Mutations in a minibinder designed against UPF0102 protein I862_03975

The target was UPF0102 protein I862_03975, from Alphaproteobacteria.

Target sequence: MLKSYQYGLRGEELGCEYLRSKGYKILSIRFKTAYGEIDIIACHEDTIIFTEVKARTKLKHYEVLSNKQIKRISQAANYYLAENSINDKDIRFDFILLEGNKVVSHIENAWEYAE

Starting binder: EITIFDAMNKAFNSGKGTPEEMKVLYDLAQNYPEKERKEITATLDQANKIFEDVRKAGKPTKEQKQKLKMLRLKLFGLV

Backbone model:
């Protein structure tokens, strides 16, 4: 229980460290909306990147995220863009996989916006 | 020594999965118990066929990119 909570917070920190090391700028962490929460929002070369972080042990079936989760994250992303008056930039949805205390994969364009 | 995660990233990030890159993955898959190994190698076979087609064509189609992404995620769930 404590380990699970601690791991979740550490996972987002690891994801941010990784993205910064690749030249990304972190815009928000754990962006919460009525629709859902986005783990990391970053920017790289004028593209807004909405990133989810998951431990490999938490992968279910053969999917990064369920369709329901994708829709919730898409709605939260749309809310972020509207709240910040962003309507002219490219967006991207990325996925970061963790094994222990390491980022073991960064999958760009891991899913598409879904209504 | 390369981890299976690193080998997967190398083959899939390029989008071309060269024969050399795929050989590393097949070799690493041999370290898995028979049940897991069979599903891993079957998934690698599907990815390898697509990589071969992509190398011949020069670029992946949108559908090939999507299928490779799904197979990559499947592998991460298996290993």
């Amino acid at each position: 229980m404590l380990k699970s909570y601690q791991y979740g917070l550490r996972g987002e920190e690891l994801g941010c460290e990784y993205l910064r090391s690749k030249g990304y700028k972190i815009l928000s962490i754990r962006f919460k909306t009525a629709y859902g929460e986005i783990d990391i929002i970053a920017c790289h070369e004028d593209t807004i990147i909405f990133t989810e972080v998951k431990a490999r042990t938490k992968l279910k079936h053969y999917e990064v995220l369920s369709n329901k989760q994708i829709k919730r994250i898409s709605q939260a992303a749309n809310y972020y863009l509207a709240e910040n008056s962003i309507n002219d930039k490219d967006i991207r949805f990325d996925f970061i996989l963790l094994e222990g205390n390491k980022v073991v994969s960064h999958i760009e364009n891991a899913w598409e916006y879904a209504e | 020594e390369i981890t299976i995660f690193d080998a997967m990233n190398k083959a899939f990030n390029s989008g071309k999965g060269t024969p050399e890159e795929m050989k590393v993955l097949y070799d690493l898959a041999q370290n898995y118990p028979e049940k897991e190994r069979k599903e891993i190698t079957a998934t690698l076979d599907q990815a390898n066929k697509i990589f071969e087609d992509v190398r011949k064509a020069g670029k992946p189609t949108k559908e090939q990119k999507q299928k490779l992404k799904m197979l990559r995620l499947k592998l991460f769930g298996l290993v």

All structures and changes in binding were predicted computationally, and none was confirmed by measurement.

Trial 1. Phe5Val was predicted to be neutral for binding relative to the baseline, initially the starting design. It shrank a hydrophobic side chain in binder helix 1, but neither version could be placed reliably on the target. It was not kept.

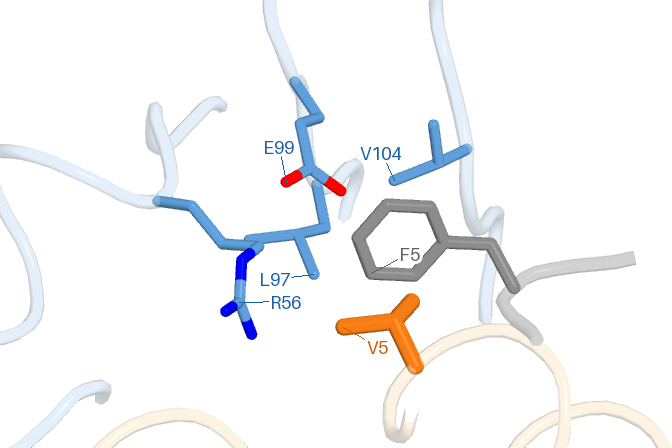
Phe5Val near target Arg56, Leu97, Glu99 and Val104, with the old side chain gray, the new one orange and target residues blue. Only one of the repeated predictions is pictured each time, with dashes for its possible hydrogen bonds; the text follows the consensus of the predictions, so the two can differ.

Trial 2. For Ser14Asn+Met22Phe, the model indicated essentially unaltered binding. The polar exchange in helix 1 and the added ring in helix 2 left the binding mode unresolved, and the baseline stood.

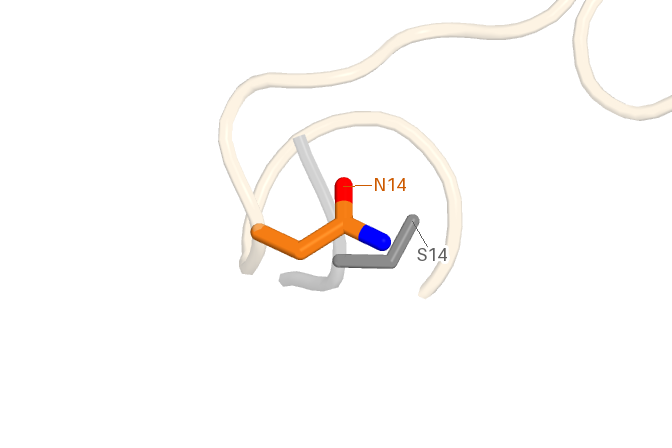
Ser14Asn, with no target residue close enough to draw.

Trial 3. Grafting Phe5Gln+Phe76Ser onto the baseline loosened its predicted grip, and the pair was dropped. Replacing aromatic residues in helices 1 and 4 with polar ones may have removed useful hydrophobic surface, although no dependable complex was available to show this.

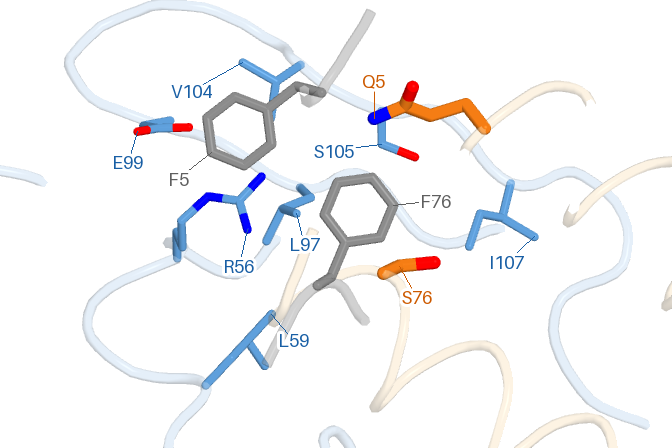
Phe76Ser and Phe5Gln near target Arg56, Leu59, Leu97, Glu99, Val104, Ser105 and Ile107.

Trial 4. With Val79Asp in place, the binder was predicted to underperform the baseline, which was retained. The mutation added negative charge to the C-terminal tail. Placement remained uncertain, so contacts offered no explanation.

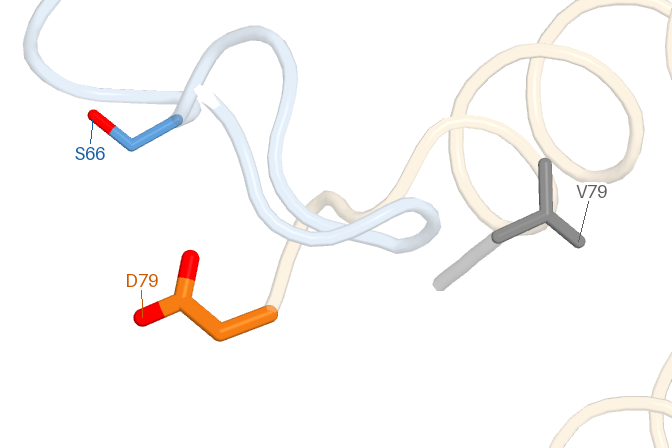
Val79Asp near target Ser66, with the old binder overlaid on the new pose.

Trial 5. The Phe5Leu variant was computed to bind about as well as the baseline and was not adopted. Like valine, leucine kept position 5 hydrophobic without settling the binder's orientation.

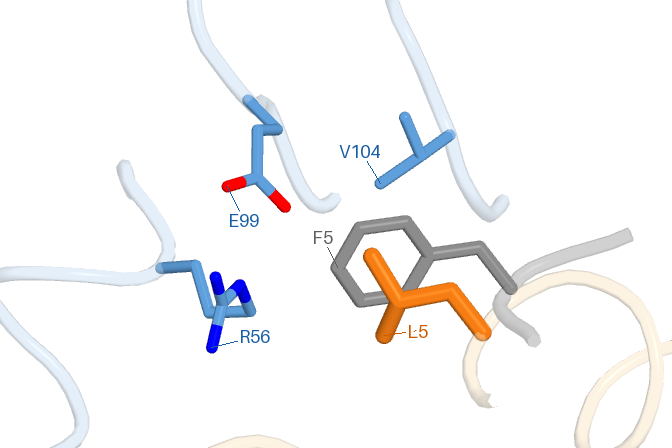
Phe5Leu near target Arg56, Glu99 and Val104.

Trial 6. With Arg72Val, predicted binding improved greatly, and this variant became the baseline. A defined complex emerged, with binder helices 1 and 4 against the target strands bearing Phe95, Leu97 and Val104 to Ile107. Val72, in helix 4, only grazed target Ile107. The benefit therefore probably came from removing a long, charged side chain beside a hydrophobic patch, more than from anything valine added.

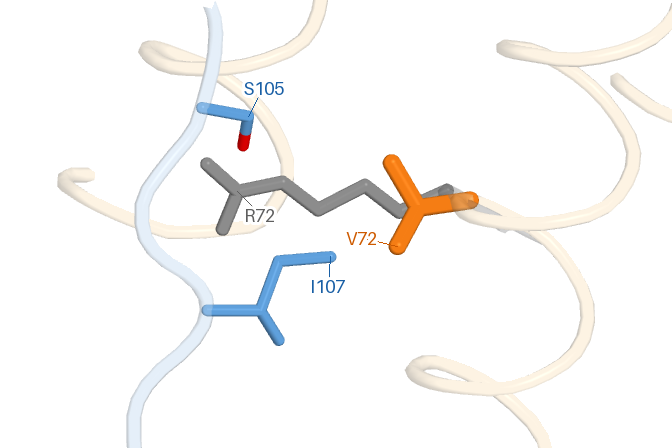
Arg72Val near target Ser105 and Ile107.

Trial 7. Phe5Leu+Asn13Leu+Phe76Tyr was predicted to be neutral for binding and was not kept. Leu5 retained target Arg56 but lost Glu99 and Val104. Leu13 traded hydrogen bonds to target Ser105 and the His106 backbone for packing against Ile107. Tyr76 gave up Arg56, reached Ile107 and hydrogen-bonded to Ser105, which binder Asn9 released. Binder Lys69 and Val79 picked up backbone-mediated hydrogen bonds, so gains and losses may have cancelled.

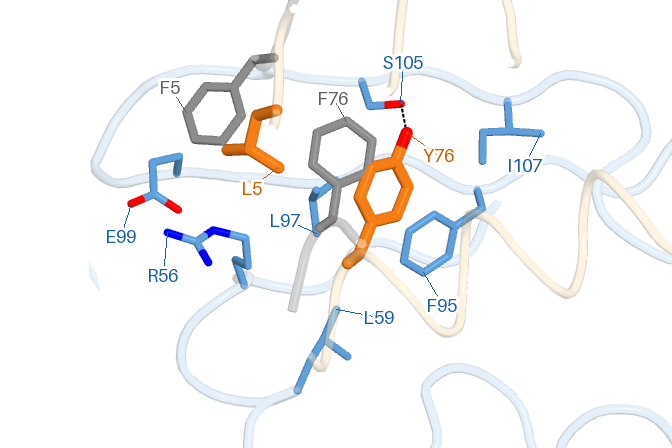
Phe76Tyr and Phe5Leu near target Arg56, Leu59, Phe95, Leu97, Glu99, Ser105 and Ile107.

Trial 8. For Asn9Ile+Asn13Tyr, the model indicated impaired binding, and the baseline stood. These helix 1 asparagines had hydrogen-bonded to target Ser105 and to the backbone of Val104 (Asn9) and His106 (Asn13). Without them the binder lay differently: Ile9 met target Leu59, Phe95 and Ile107, while Tyr13 bonded to the Leu59 backbone and lay against Tyr62, Glu63 and Val64. The amides had probably helped align the helix along the strand.

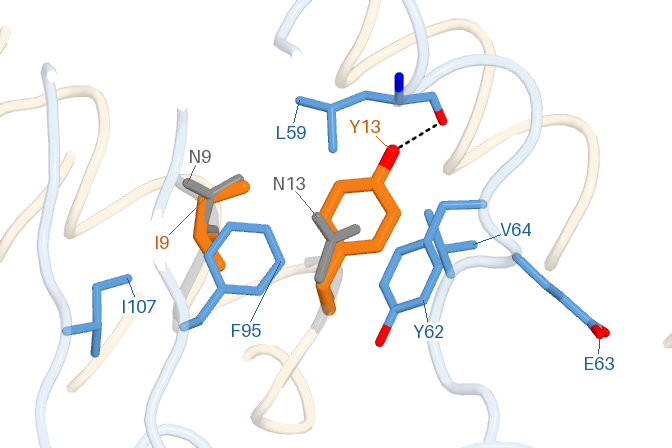
Asn13Tyr and Asn9Ile near target Leu59, Tyr62, Glu63, Val64, Phe95 and Ile107, with the old binder overlaid on the new pose.

Trial 9. Adding Gln66Asn+Leu73Phe+Val79Ile loosened the modelled grip, so the set was discarded. In helix 4, Asn66 skimmed target Glu112 as glutamine had, while Phe73 kept Phe95 but exchanged Leu97 and Ile107 for Ala110. Ile79 gained a backbone hydrogen bond to target Arg56. Despite some new contacts elsewhere, binder Phe76 lost Arg56 and Asn13 lost its bond to Ser105. The bulkier ring at 73 may have fitted poorly, but it was not tested alone.

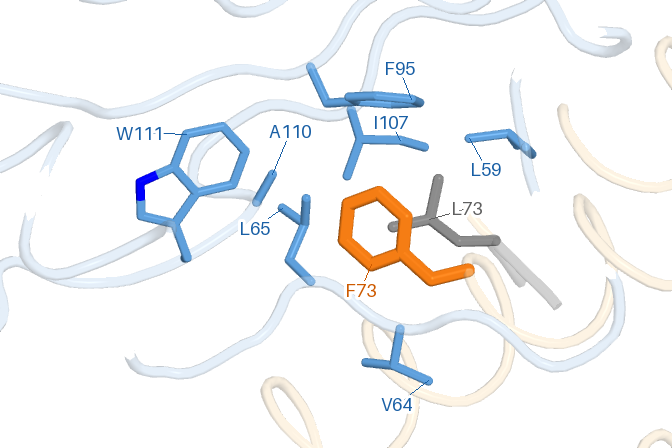
Leu73Phe near target Leu59, Val64, Leu65, Phe95, Ile107, Ala110 and Trp111.

Trial 10. Carrying Phe5Tyr+Gln66Ile, the binder was expected to underperform the baseline, which again stood. Tyr5 preserved packing against target Arg56, Glu99 and Val104 and added a hydrogen bond to Arg56. Ile66, like glutamine, only brushed target Glu112. These contacts did not explain the decline, although a nonpolar side chain is a poor partner for a carboxylate.

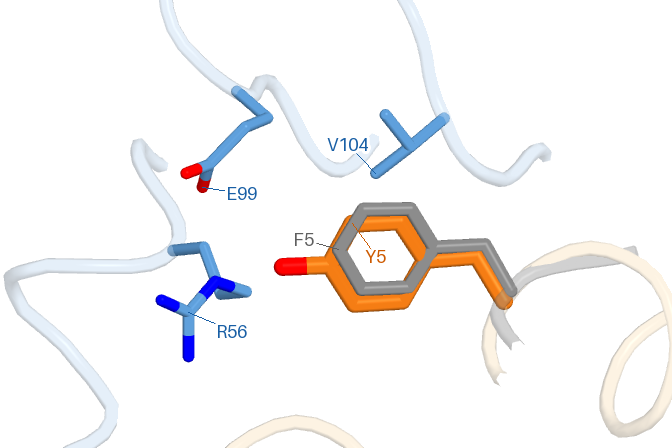
Phe5Tyr near target Arg56, Glu99 and Val104.

Trial 11. The Phe5Val+Phe76Ile+Val79Thr variant was predicted to be the stronger binder and became the baseline. Val5 kept target Arg56 and Val104 and exchanged Glu99 for Leu97. Ile76 left Arg56 and Ser105 to sit against Val64 and Leu97. Thr79, where valine had made only glancing contact, hydrogen-bonded to Arg56 through both backbone and side chain. Binder Leu73 gained target Ala110, while Asn13 lost its Ser105 bond. Compact branched residues plausibly suited the hydrophobic patch, and a hydroxyl the arginine, but their contributions could not be separated.

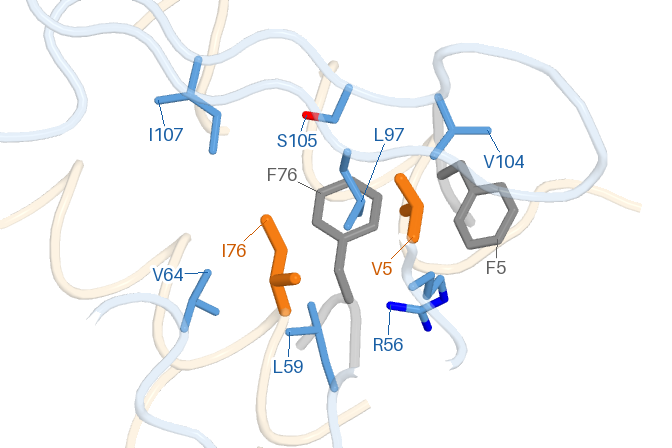
Phe76Ile and Phe5Val near target Arg56, Leu59, Val64, Leu97, Val104, Ser105 and Ile107.

Trial 12. With Asn13Phe+Leu73Val+Leu78Ile, computed binding weakened sharply, and the baseline was retained. The binder no longer had a well-defined position. Leu73 had rested on target Phe95 and Ala110, whereas Asn13 had only skimmed Ser105 to Ile107 and Leu78 had no persistent partner. Valine may have been too short at 73, though the other mutations could also have been responsible.

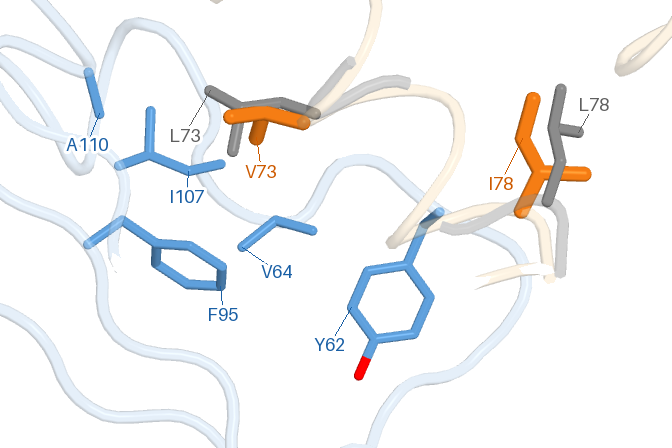
Leu73Val and Leu78Ile near target Tyr62, Val64, Phe95, Ile107 and Ala110.

Trial 13. Lys69Phe+Lys74Asn, both in helix 4, was predicted to be strongly detrimental and was dropped. Lys69 had hydrogen-bonded to the backbone of target Glu108. Phe69 instead nestled among Leu65, Phe95, Ile107, Ala110 and Trp111, and the binder shifted. Val5 lost target Leu97, Leu73 lost Ala110, and Ile76 moved from Val64 to Leu59. Position 74 stayed out of contact. The ring's local packing apparently came at the expense of the wider fit.

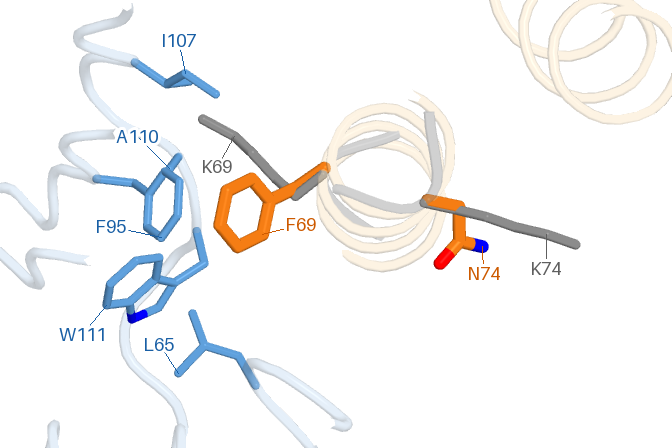
Lys69Phe and Lys74Asn near target Leu65, Phe95, Ile107, Ala110 and Trp111, with the old binder overlaid on the new pose.

Trial 14. For Lys74Ile+Gly77Gln, the model indicated severely impaired binding, with no reliable placement, and the baseline stood. Lys74 had made no lasting contact, but Gly77 in helix 4 had lain just against target loop residues Lys60, His61, Tyr62 and Val64. Glutamine may not have had room there. However, both variants that replaced Lys74 fared much worse, so a role for that lysine could not be excluded.

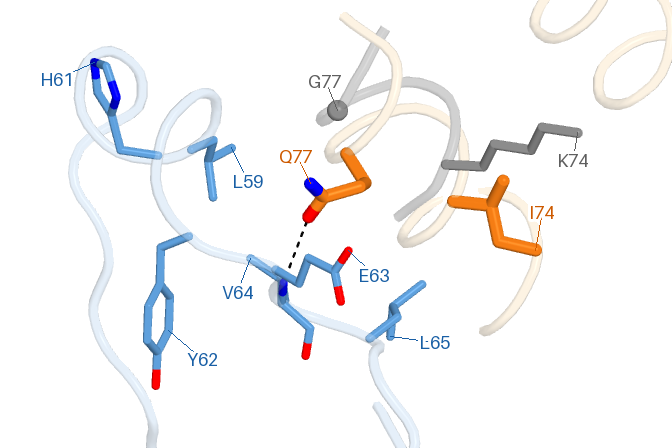
Gly77Gln and Lys74Ile near target Leu59, His61, Tyr62, Glu63, Val64 and Leu65.

Trial 15. Grafting Met70Arg+Val72Gln onto the baseline improved its predicted grip, and both were carried forward. Gln72 packed against target Ile107, which valine had scarcely reached, suggesting that length was useful here when it came without arginine's charge. Position 70 remained out of contact. Arginine may have suited that spot in helix 4 better than methionine, and neither mutation could be credited alone.

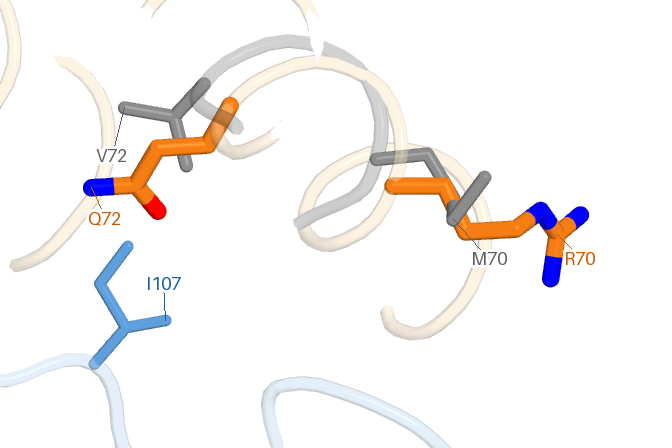
Val72Gln and Met70Arg near target Ile107.

Trial 16. With Val24Glu+Thr41Ile in place, the binder was predicted to roughly match the baseline, which was kept. These positions, in helices 2 and 3, made no sustained target contact before or after, consistent with the lack of effect.

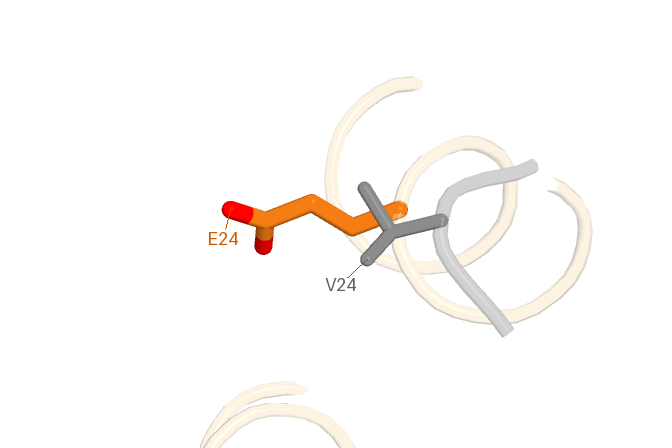
Val24Glu, with no target residue close enough to draw.

The best design overall came from trial 15 and differed from the start by Phe5Val+Met70Arg+Arg72Gln+Phe76Ile+Val79Thr. It was predicted to bind far better, with a confidently modelled interface.

Final binder: EITIVDAMNKAFNSGKGTPEEMKVLYDLAQNYPEKERKEITATLDQANKIFEDVRKAGKPTKEQKQKLKRLQLKLIGLT

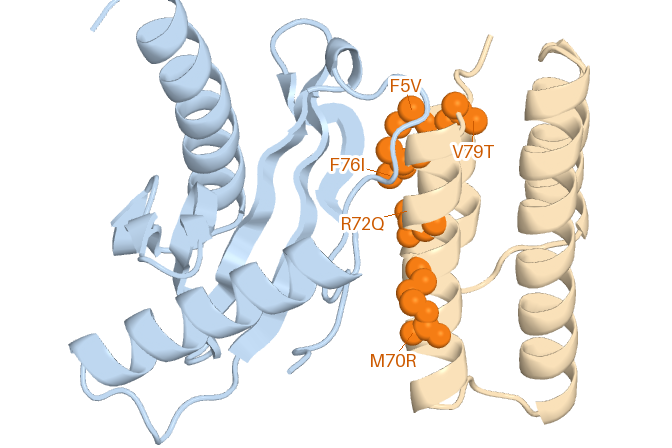
The final complex, with the target pale blue, the binder pale orange and side chains differing from the start as orange spheres.

The predictions favored moderately sized aliphatic residues over the target's hydrophobic patch: binder Val5 on Leu97, Val104 and Arg56, Leu73 on Phe95 and Ala110, and Ile76 on Val64 and Leu97. Position 72 was best served by an uncharged side chain reaching target Ile107.

Around this patch they favored hydrogen-bonding partners: binder Asn9 for target Ser105 and the Val104 backbone, Gln66 for Glu112, and Lys69 for the Glu108 backbone, with the lysine also lying along Ile107, Asn109 and Ala110. At the C terminus, the backbones of binder Leu78 and Thr79 bonded to target His61 and Arg56, respectively.

The clearest feature to avoid was arginine at 72, while aspartate at 79 was unfavorable in the starting design. On the weaker evidence of combined mutations, the predictions also disfavored nonpolar residues at 9 and 66, a ring at 69, a larger or smaller residue at 73, and replacement of Lys74 or Gly77.